# Substitutions in a minibinder for a DUF7740 domain-containing protein

The target is a DUF7740 domain-containing protein.

Target sequence: MSEVSREVCEEYLDALVTVELAAKLAQKDGRKVNGAIRATVNALLPRLSDRKVHGIFTGLARQPFPDGALKMLRRQLDSMVGEPA

Starting binder sequence: SQAEAALALLDGLREQYRGDRRLFNAAETAKDIIRAGPESTISHALAAFLIRRIARRARRKGLPVREREIAGYLEAMRDLLDRYADPIRALDPD

Folding the sequences together gives this model.
């Protein structure tokens, strides 16, 4: 992800918002958050163009505290927005 | 069925916005979410969220929006969206 365009970074932020929503919906319903994250990531992966991003998103489902991991990933992706190749 | 209604709307959106990668991908993601969990309330809430985002972004780009069709679908999903209003509001993608 070292040289990603603004458009690609916005694509990843869109995907992250979708995963964050899935996690919050699962929390509200008292369901397993990691399972909701995994299912949502599986739906998103075919639309993500960068293979390194795949590893970041699949790793989220393994986190014992996914809220913290989601916040850190959001900060990382936000810092990359607006950095031209 | 509810899944059939969501998929029909999403098919139309993906074809209408085929020239816009972000809108097309959002429609395709929503379709895959519904297919993986056609009776899941979480899946339908995510799909409805993505449909709202597609419409908002299309309006901002000055693209035509199927306003009546989208409004009718979101009204049918009103009770579901109300159940999840707090999480959805927290992640308003503006």
């Amino acid at each position: 992800m070292s040289e990603v365009s603004r458009e690609v970074c916005e694509e990843y932020l869109d995907a992250l918002v979708t995963v964050e929503l899935a996690a919050k919906l699962a929390q509200k319903d008292g369901r397993k958050v990691n399972g909701a994250i995994r299912a949502t990531v599986n739906a998103l992966l075919p639309r993500l163009s960068d293979r390194k991003v795949h590893g970041i998103f699949t790793g989220l489902a393994r986190q014992p505290f996914p809220d913290g991991a989601l916040k850190m990933l959001r900060r990382q992706l936000d810092s990359m927005v607006g950095e031209p190749a | 069925s509810q899944a059939e209604a969501a998929l029909a709307l999403l098919d139309g959106l993906r074809e209408q916005y085929r020239g816009d990668r972000r809108l097309f991908n959002a429609a395709e993601t929503a379709k895959d979410i519904i297919r993986a969990g056609p009776e899941s309330t979480i899946s339908h809430a995510l799909a409805a969220f993505l449909i709202r985002r597609i419409a908002r972004r299309a309006r901002r780009k000055g693209l035509p929006v199927r306003e009546r069709e989208i409004a009718g679908y979101l009204e049918a999903m009103r009770d579901l969206l109300d159940r999840y209003a707090d999480p959805i509001r927290a992640l308003d993608p503006d």

Every structure and every effect on binding described here comes from computation, not from experiment.

1. What happens when the starting binder takes L to R at position 46 and R to G at position 53, both in helix 3? Predicted affinity falls sharply, and the variant cannot be placed reliably on the target. Binder L46 lay against the target's nonpolar L21, A22 and L25, while R53 formed a salt bridge with target D14. Burying a charge is probably costly, and glycine may loosen the helix, but the two effects cannot be separated. The starting design remains the current lead.

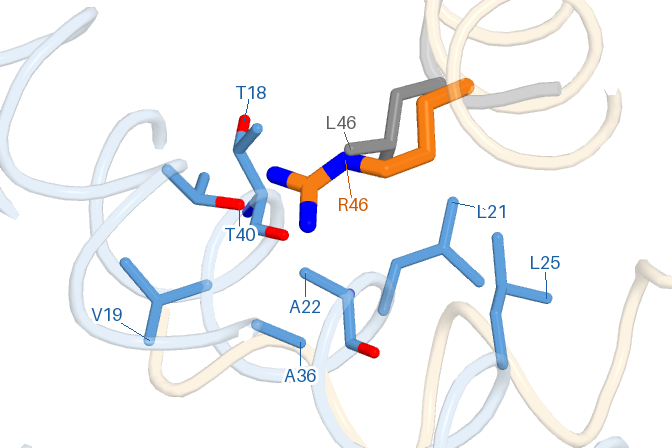
L to R at position 46, overlaid on the earlier pose, with the old side chain gray, the new one orange and target residues including L21, A22 and L25 blue. The close-ups each come from a single predicted structure, whose polar contacts are dashed; a bond that most other predictions lack is treated as absent in the text.

2. How does L to P at position 50, in helix 3, affect binding? Computed binding goes down a long way. Binder L50 only grazed target T18, and the proline grazes target V17 in a different pose. With so little direct contact to lose, the likely cause is proline distorting the helix that presents the neighboring interface residues.

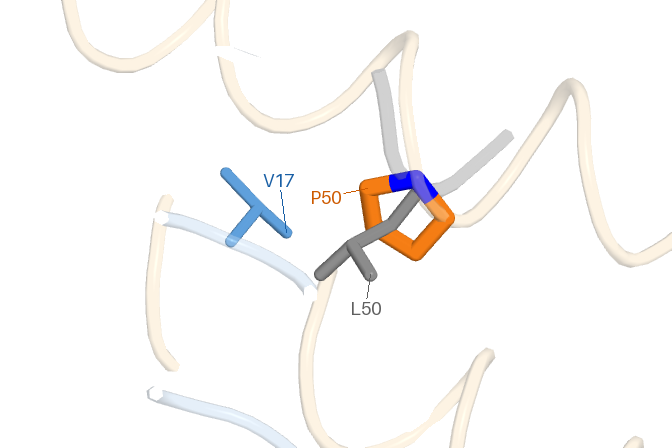
L to P at position 50 near target V17, with the old binder overlaid on the new pose.

3. What does A to L at position 26, in helix 2, do? Predicted affinity rises, and this variant becomes the current lead. The alanine made no lasting contact, whereas leucine reaches target D14. Binder R22 also settles against target E10 and binder N25 hydrogen-bonds to the backbone of target R47, although binder D32 leaves target A43. The larger side chain may help seat helix 2.

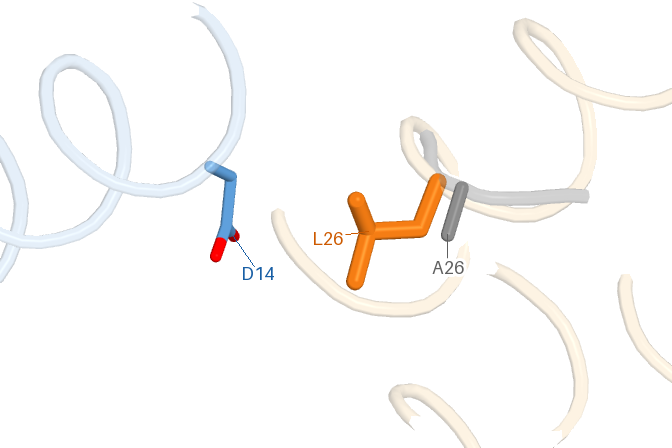
A to L at position 26 beside target D14.

4. What follows from L to A at position 26 together with I to Y at position 88, in helix 4? Computed binding goes up, giving a new current lead that differs from the start only by Y88. The restored alanine gives up its contact with target D14, and tyrosine rests on target L21 as isoleucine did. Binder R53 trades its salt bridge for packing against target D14 and hydrogen bonds to that residue's backbone and to target T18. The advantage over the start belongs to tyrosine, perhaps acting partly through this rearrangement.

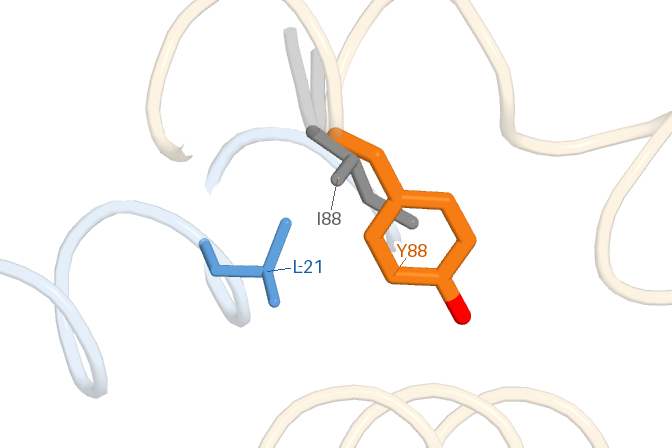
I to Y at position 88 beside target L21.

5. How does the current lead respond to L to V at position 91, in helix 4? Predicted affinity is essentially unchanged, so leucine stays. Valine keeps the contacts with target E20, L21 and K24 and adds target V17. Either aliphatic side chain seems able to cover this patch of nonpolar residues and the carbon stems of charged ones.

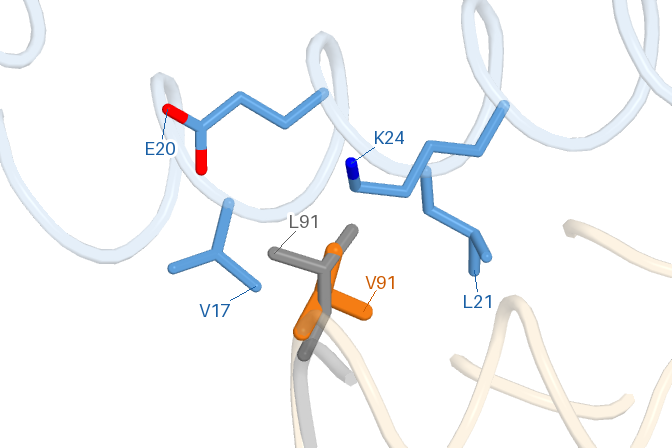
L to V at position 91 among target V17, E20, L21 and K24.

6. What comes of combining I to R at position 42, R to K at position 53 and L to F at position 91? The set is predicted to weaken binding greatly, and no dependable pose emerges. In helix 3, binder I42 covered target L25, A26 and R31, and R53 hydrogen-bonded to target D14 and T18. Arginine near target R31 may be repelled, lysine may miss those hydrogen bonds, and phenylalanine may crowd the helix 4 contact with target L21. No single cause is isolated.

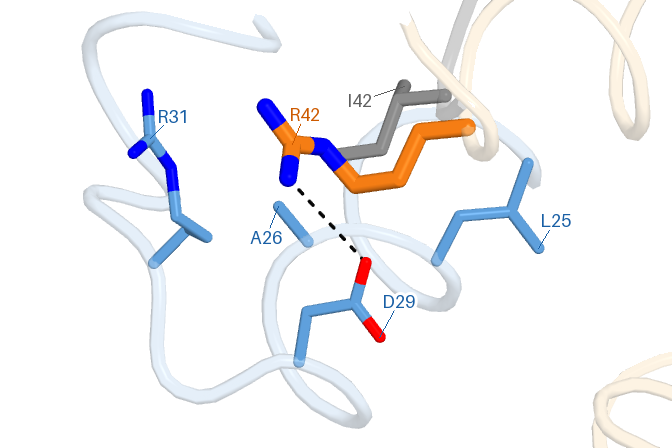
I to R at position 42 near target L25, A26, D29 and R31.

7. What is the effect of D to W at position 32, P to D at position 87 and L to W at position 91? Computed binding drops steeply, leaving the complex uncertain. Binder D32, in helix 2, paired with target R47, while in helix 4, P87 touched target K24 and L25 and L91 touched target E20, L21 and K24. The lost charge pair, a carboxylate beside target L25 and the bulk of two tryptophans could each contribute.

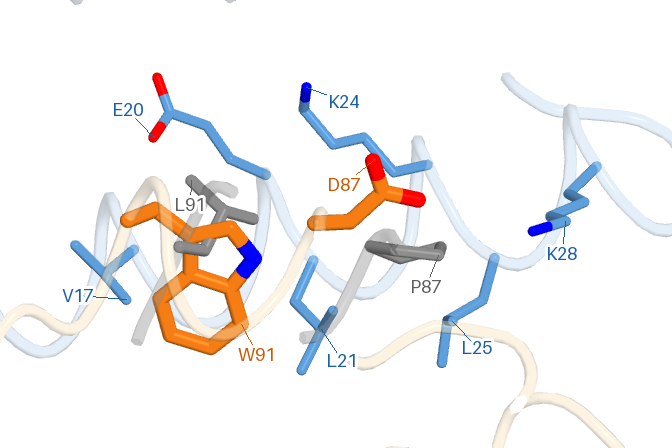
L to W at position 91 and P to D at position 87 near target V17, E20, L21, K24, L25 and K28.

8. What does A to V at position 45, in helix 3, do? Predicted affinity falls by a large margin. Alanine only brushed target L25; valine presses against it, and the salt bridge between binder R83 and target D29 disappears. There may be room here only for a very small residue, and valine is also less suited to a helix.

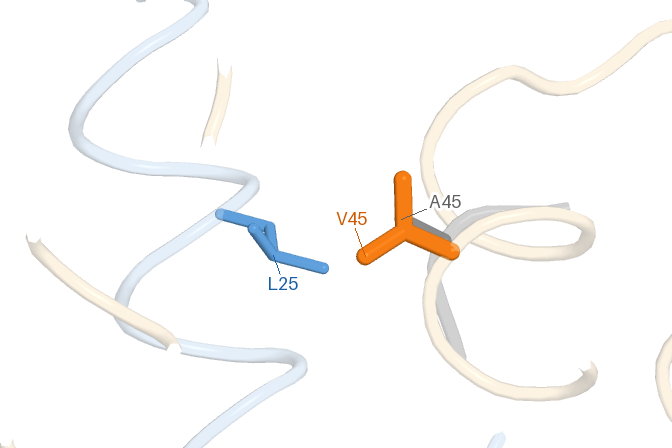
A to V at position 45 beside target L25.

9. How does the binder fare with R to A at position 21, in helix 2, and L to Y at position 50, in helix 3? Computed binding goes far down. Alanine loses the arginine's faint contacts with target E7 and S49, while tyrosine lies against target D14 and hydrogen-bonds to its backbone and to target T18. The pose shifts: binder R22 and T29 find new polar partners, but T29 leaves target L44 and binder L46 leaves target A22. The ring plausibly wedges the helices out of place, costing more than its hydrogen bonds return, though it is not tested alone.

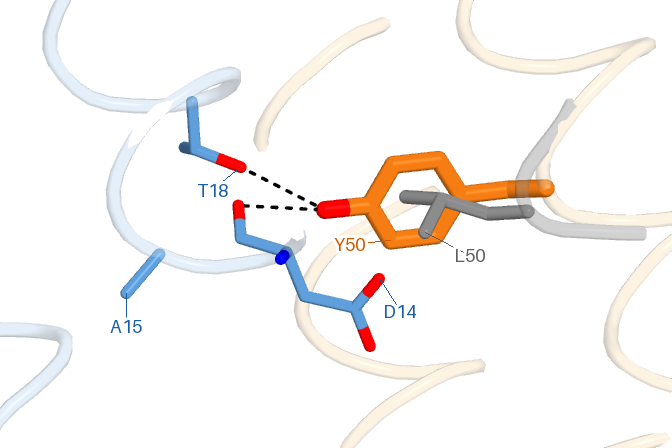
L to Y at position 50 near target D14, A15 and T18, with the old binder overlaid on the new pose.

10. What happens with E to Y at position 28 and L to N at position 46? The pair is predicted to weaken binding severely, with no trustworthy pose. Binder E28, in helix 2, formed a salt bridge with target R47 that tyrosine cannot make. Asparagine puts a polar amide where leucine met target L21, A22 and L25. As in variant 1, this suggests that position 46 needs a nonpolar side chain, although both variants carry a second substitution.

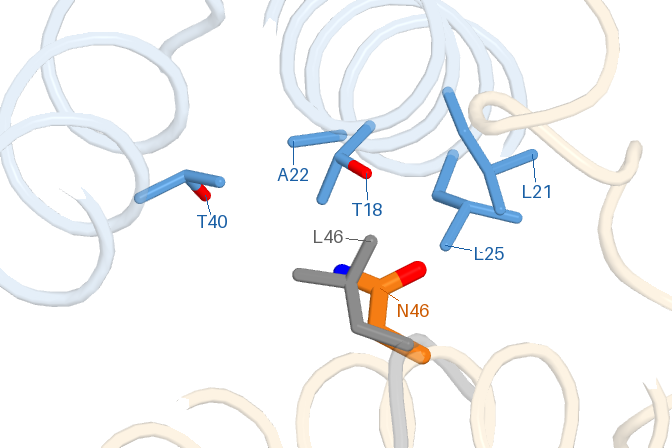
L to N at position 46, overlaid on the earlier pose, near target T18, L21, A22, L25 and T40.

11. What results from R to H at position 57, in helix 3, with D to K at position 86, in helix 4? Predicted affinity falls markedly. Histidine loses the arginine's salt bridge with target D14, and binder R53 returns to a salt bridge with that aspartate, giving up its hydrogen bonds. Position 86 has no consistent target contact before or after. The lost bridge need not be the cause, since the charge reversal could act within the binder; the contacts leave this open.

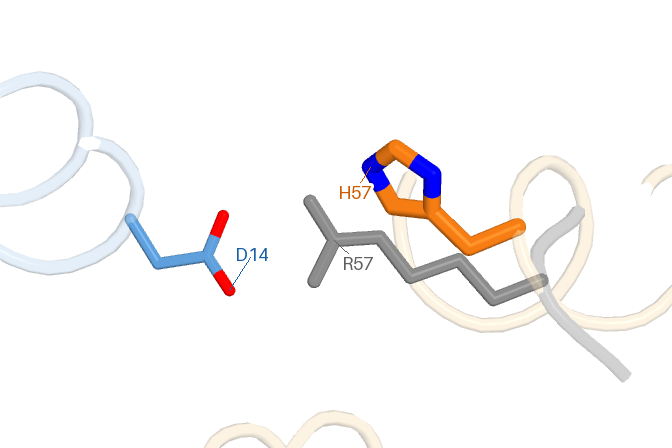
R to H at position 57 near target D14.

12. How do T to K at position 29, Y to R at position 84 and L to V at position 91 act together? Computed binding goes down heavily, and the binder's placement becomes unreliable. Binder T29, in helix 2, sat against target L44. Binder Y84, in helix 4, spanned target L25, K28 and D29 and hydrogen-bonded to the last. Valine alone was neutral in variant 5, so suspicion falls on the new positive charges beside target L44 and K28.

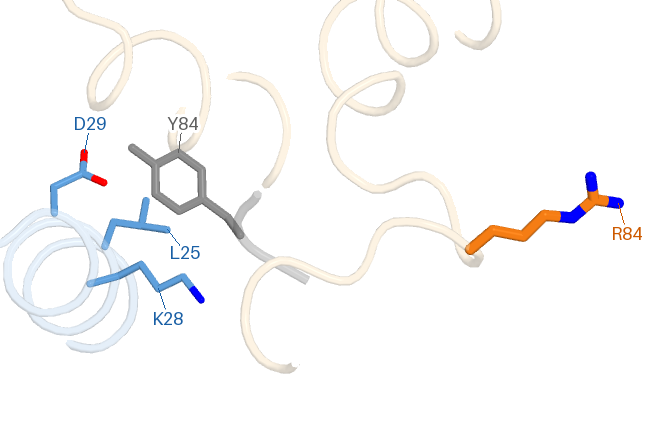
Y to R at position 84, overlaid on the earlier pose, near target L25, K28 and D29.

13. What do F to W at position 49 and R to M at position 53, both in helix 3, do? Predicted affinity holds about level, and the current lead is kept. Tryptophan retains target L21 but loses target V17, and methionine makes none of the arginine's contacts with target D14 and T18. Binder P87 and Y88 now reach target V17, and Y88 hydrogen-bonds to target T18, while binder Y84 releases target D29. The gains seem to offset the losses, so R53 is dispensable in this setting.

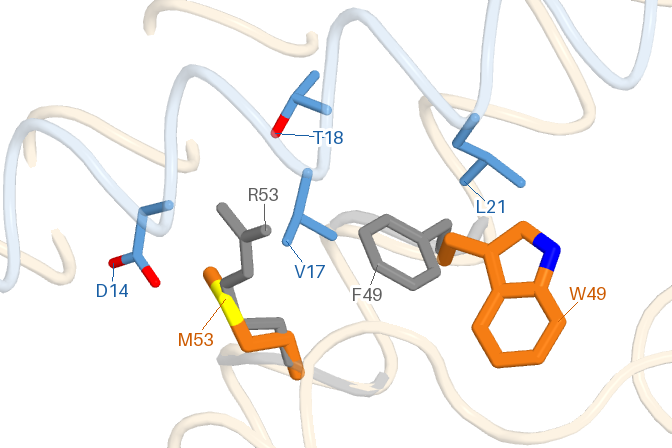
F to W at position 49 and R to M at position 53 near target D14, V17, T18 and L21.

14. What is the effect of L to R at position 91? The substitution is predicted to weaken binding. Arginine keeps none of leucine's contacts with target E20, L21 and K24, and forms no salt bridge with the glutamate. Binder F49 also loses target V17, and binder R53 loosens its hold on target D14. The site appears to favor nonpolar packing despite its charged rim.

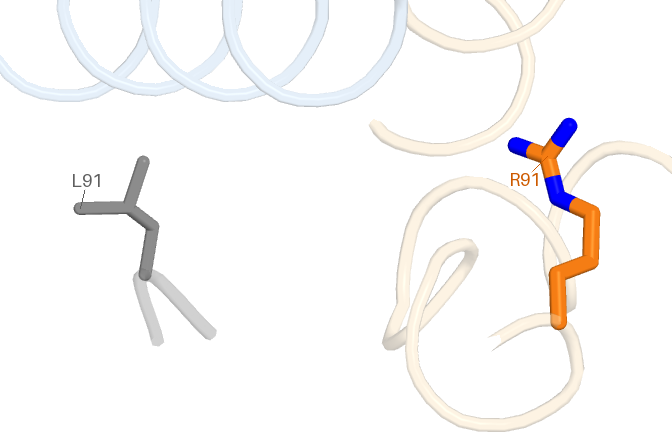
L to R at position 91, with the old binder overlaid on the new pose.

15. What follows from A to D at position 45 and Y to F at position 88? Predicted affinity falls steeply, and no pose can be trusted. Phenylalanine preserves the ring that lay on target L21, whereas aspartate brings a charge to the spot where alanine skimmed target L25. Given variant 8, position 45 is the likelier cause, though neither substitution is isolated.

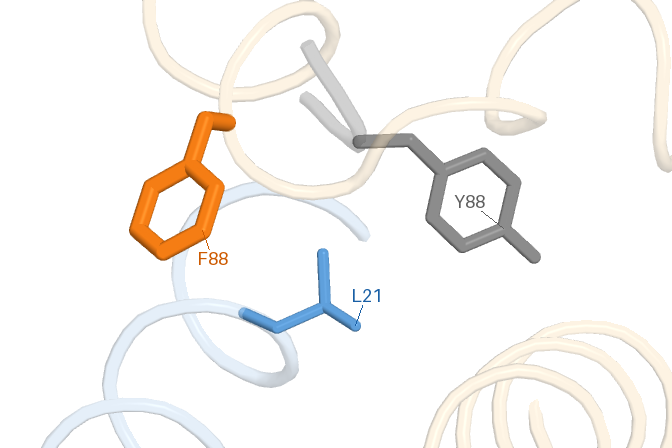
Y to F at position 88, overlaid on the earlier pose, beside target L21.

16. How does I to Y at position 42, in helix 3, affect binding? Computed binding goes down sharply. Tyrosine keeps target L25, A26 and R31 and adds target A22 and A36. Further along the helix, binder F49 loses target V17, and binder R53 swaps its packing and backbone hydrogen bond at target D14 for a salt bridge. The ring may be too large to let the helix sit well, even though it touches more of the target.

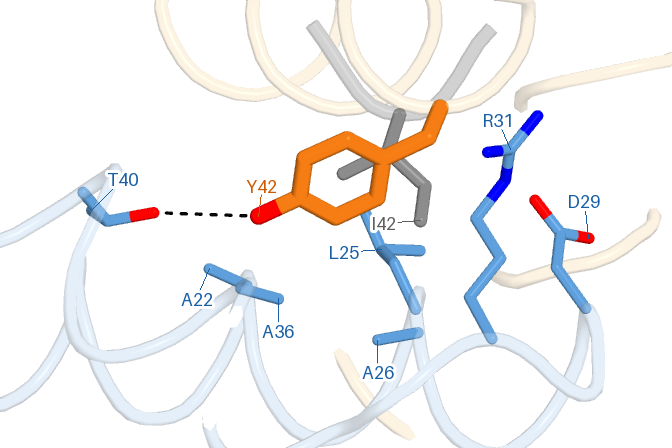
I to Y at position 42 among target residues including A22, L25, A26, R31 and A36.

17. What happens with E to Q at position 28, L to D at position 80 and L to A at position 91? Together they are predicted to weaken binding greatly. Glutamine still touches target R47 but lacks the salt bridge, and alanine falls short of target E20, L21 and K24. Binder Y84 also loses its packing with target D29. Position 80, in helix 4, makes no regular target contact either way, so aspartate there might disturb the binder's own fold. Any of the three could contribute.

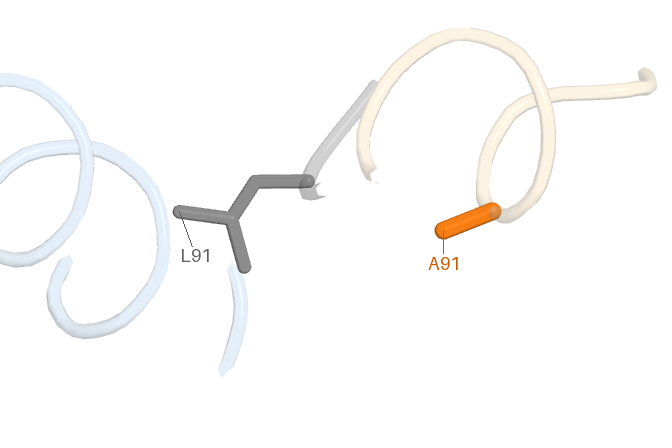
L to A at position 91, with the old binder overlaid on the new pose.

18. What comes of R to I at position 57, Y to I at position 88 and L to V at position 91? Predicted affinity rises, and all three substitutions pass into the current lead. Binder I88 keeps target L21, and V91 keeps target E20, L21 and K24. Position 57 loses its salt bridge, but binder R53 now pairs with target D14 and binder R22 leans on it too. That aspartate seems well served without R57, so the lost bridge alone is a poor explanation for variant 11. The contacts do not show which substitution brings the gain.

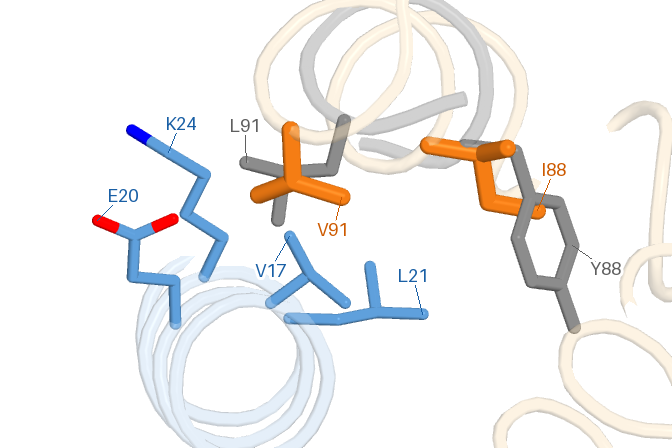
L to V at position 91 and Y to I at position 88 near target V17, E20, L21 and K24.

19. How does the binder respond to T to D at position 29, I to D at position 42 and R to W at position 53? Computed binding goes far down, with no reliable pose, and the variant is set aside. Binder T29 lay against target A43 and L44, and I42 against target L25 and A26, so both aspartates would face nonpolar surfaces. Tryptophan removes a salt bridge with target D14 and adds bulk. Buried charge is a plausible but unisolated cause.

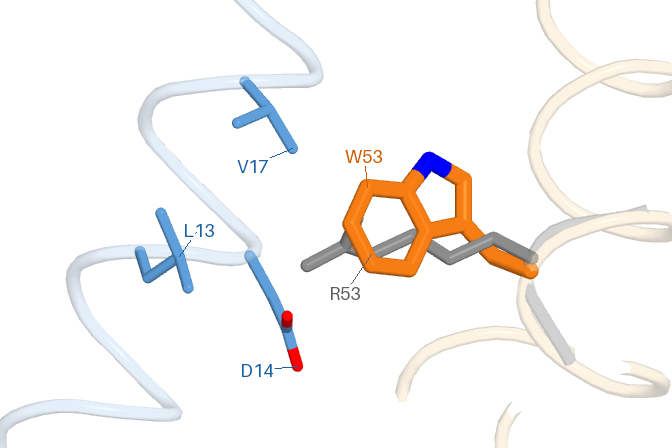
R to W at position 53, overlaid on the earlier pose, near target L13, D14 and V17.

The best design overall is variant 18, whose predicted affinity is far above that of the start. Its net substitutions are R to I at position 57 and L to V at position 91.

Final binder sequence: SQAEAALALLDGLREQYRGDRRLFNAAETAKDIIRAGPESTISHALAAFLIRRIARIARRKGLPVREREIAGYLEAMRDLLDRYADPIRAVDPD

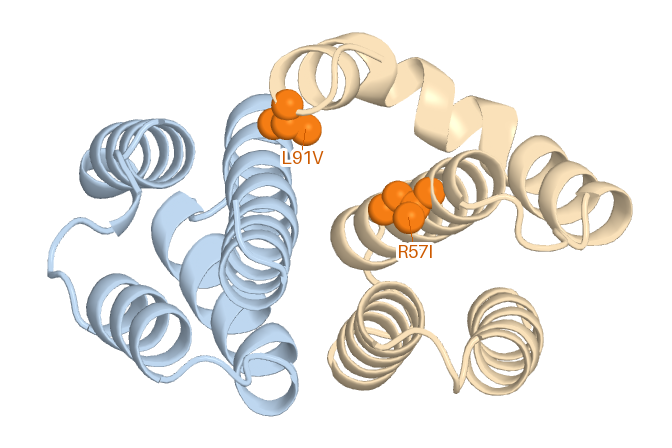
The whole final complex, with the target pale blue, the binder pale orange and the side chains that differ from the start as orange spheres.

The predictions favor a binder that covers the target's V17, L21, A22 and L25 with well-fitted nonpolar side chains. In binder helix 3, that means I42, L46 and an aromatic residue at 49, with a small alanine at 45. In helix 4, it means Y84, P87, isoleucine or tyrosine at 88, and valine or leucine at 91. Around this core, the favored designs match charges: binder R22 with target E10 and D14, binder R53 with target D14, binder E28 and D32 with target R47, and binder R83 with target D29. Binder T29 stays uncharged against target A43 and L44, while the arginine at either 53 or 57 can be spared in some combinations.

The predictions argue against proline within helix 3, extra bulk at binder positions 42 and 45, and arginine at 91. Less directly, because the evidence comes from combined substitutions, they disfavor a large ring at 50 and charged or strongly polar replacements at 29, 42, 45, 46, 84 and 87. A side chain that touches more of this target can still lower predicted affinity, so the favored choice is one that fits while leaving its neighbors' packing intact.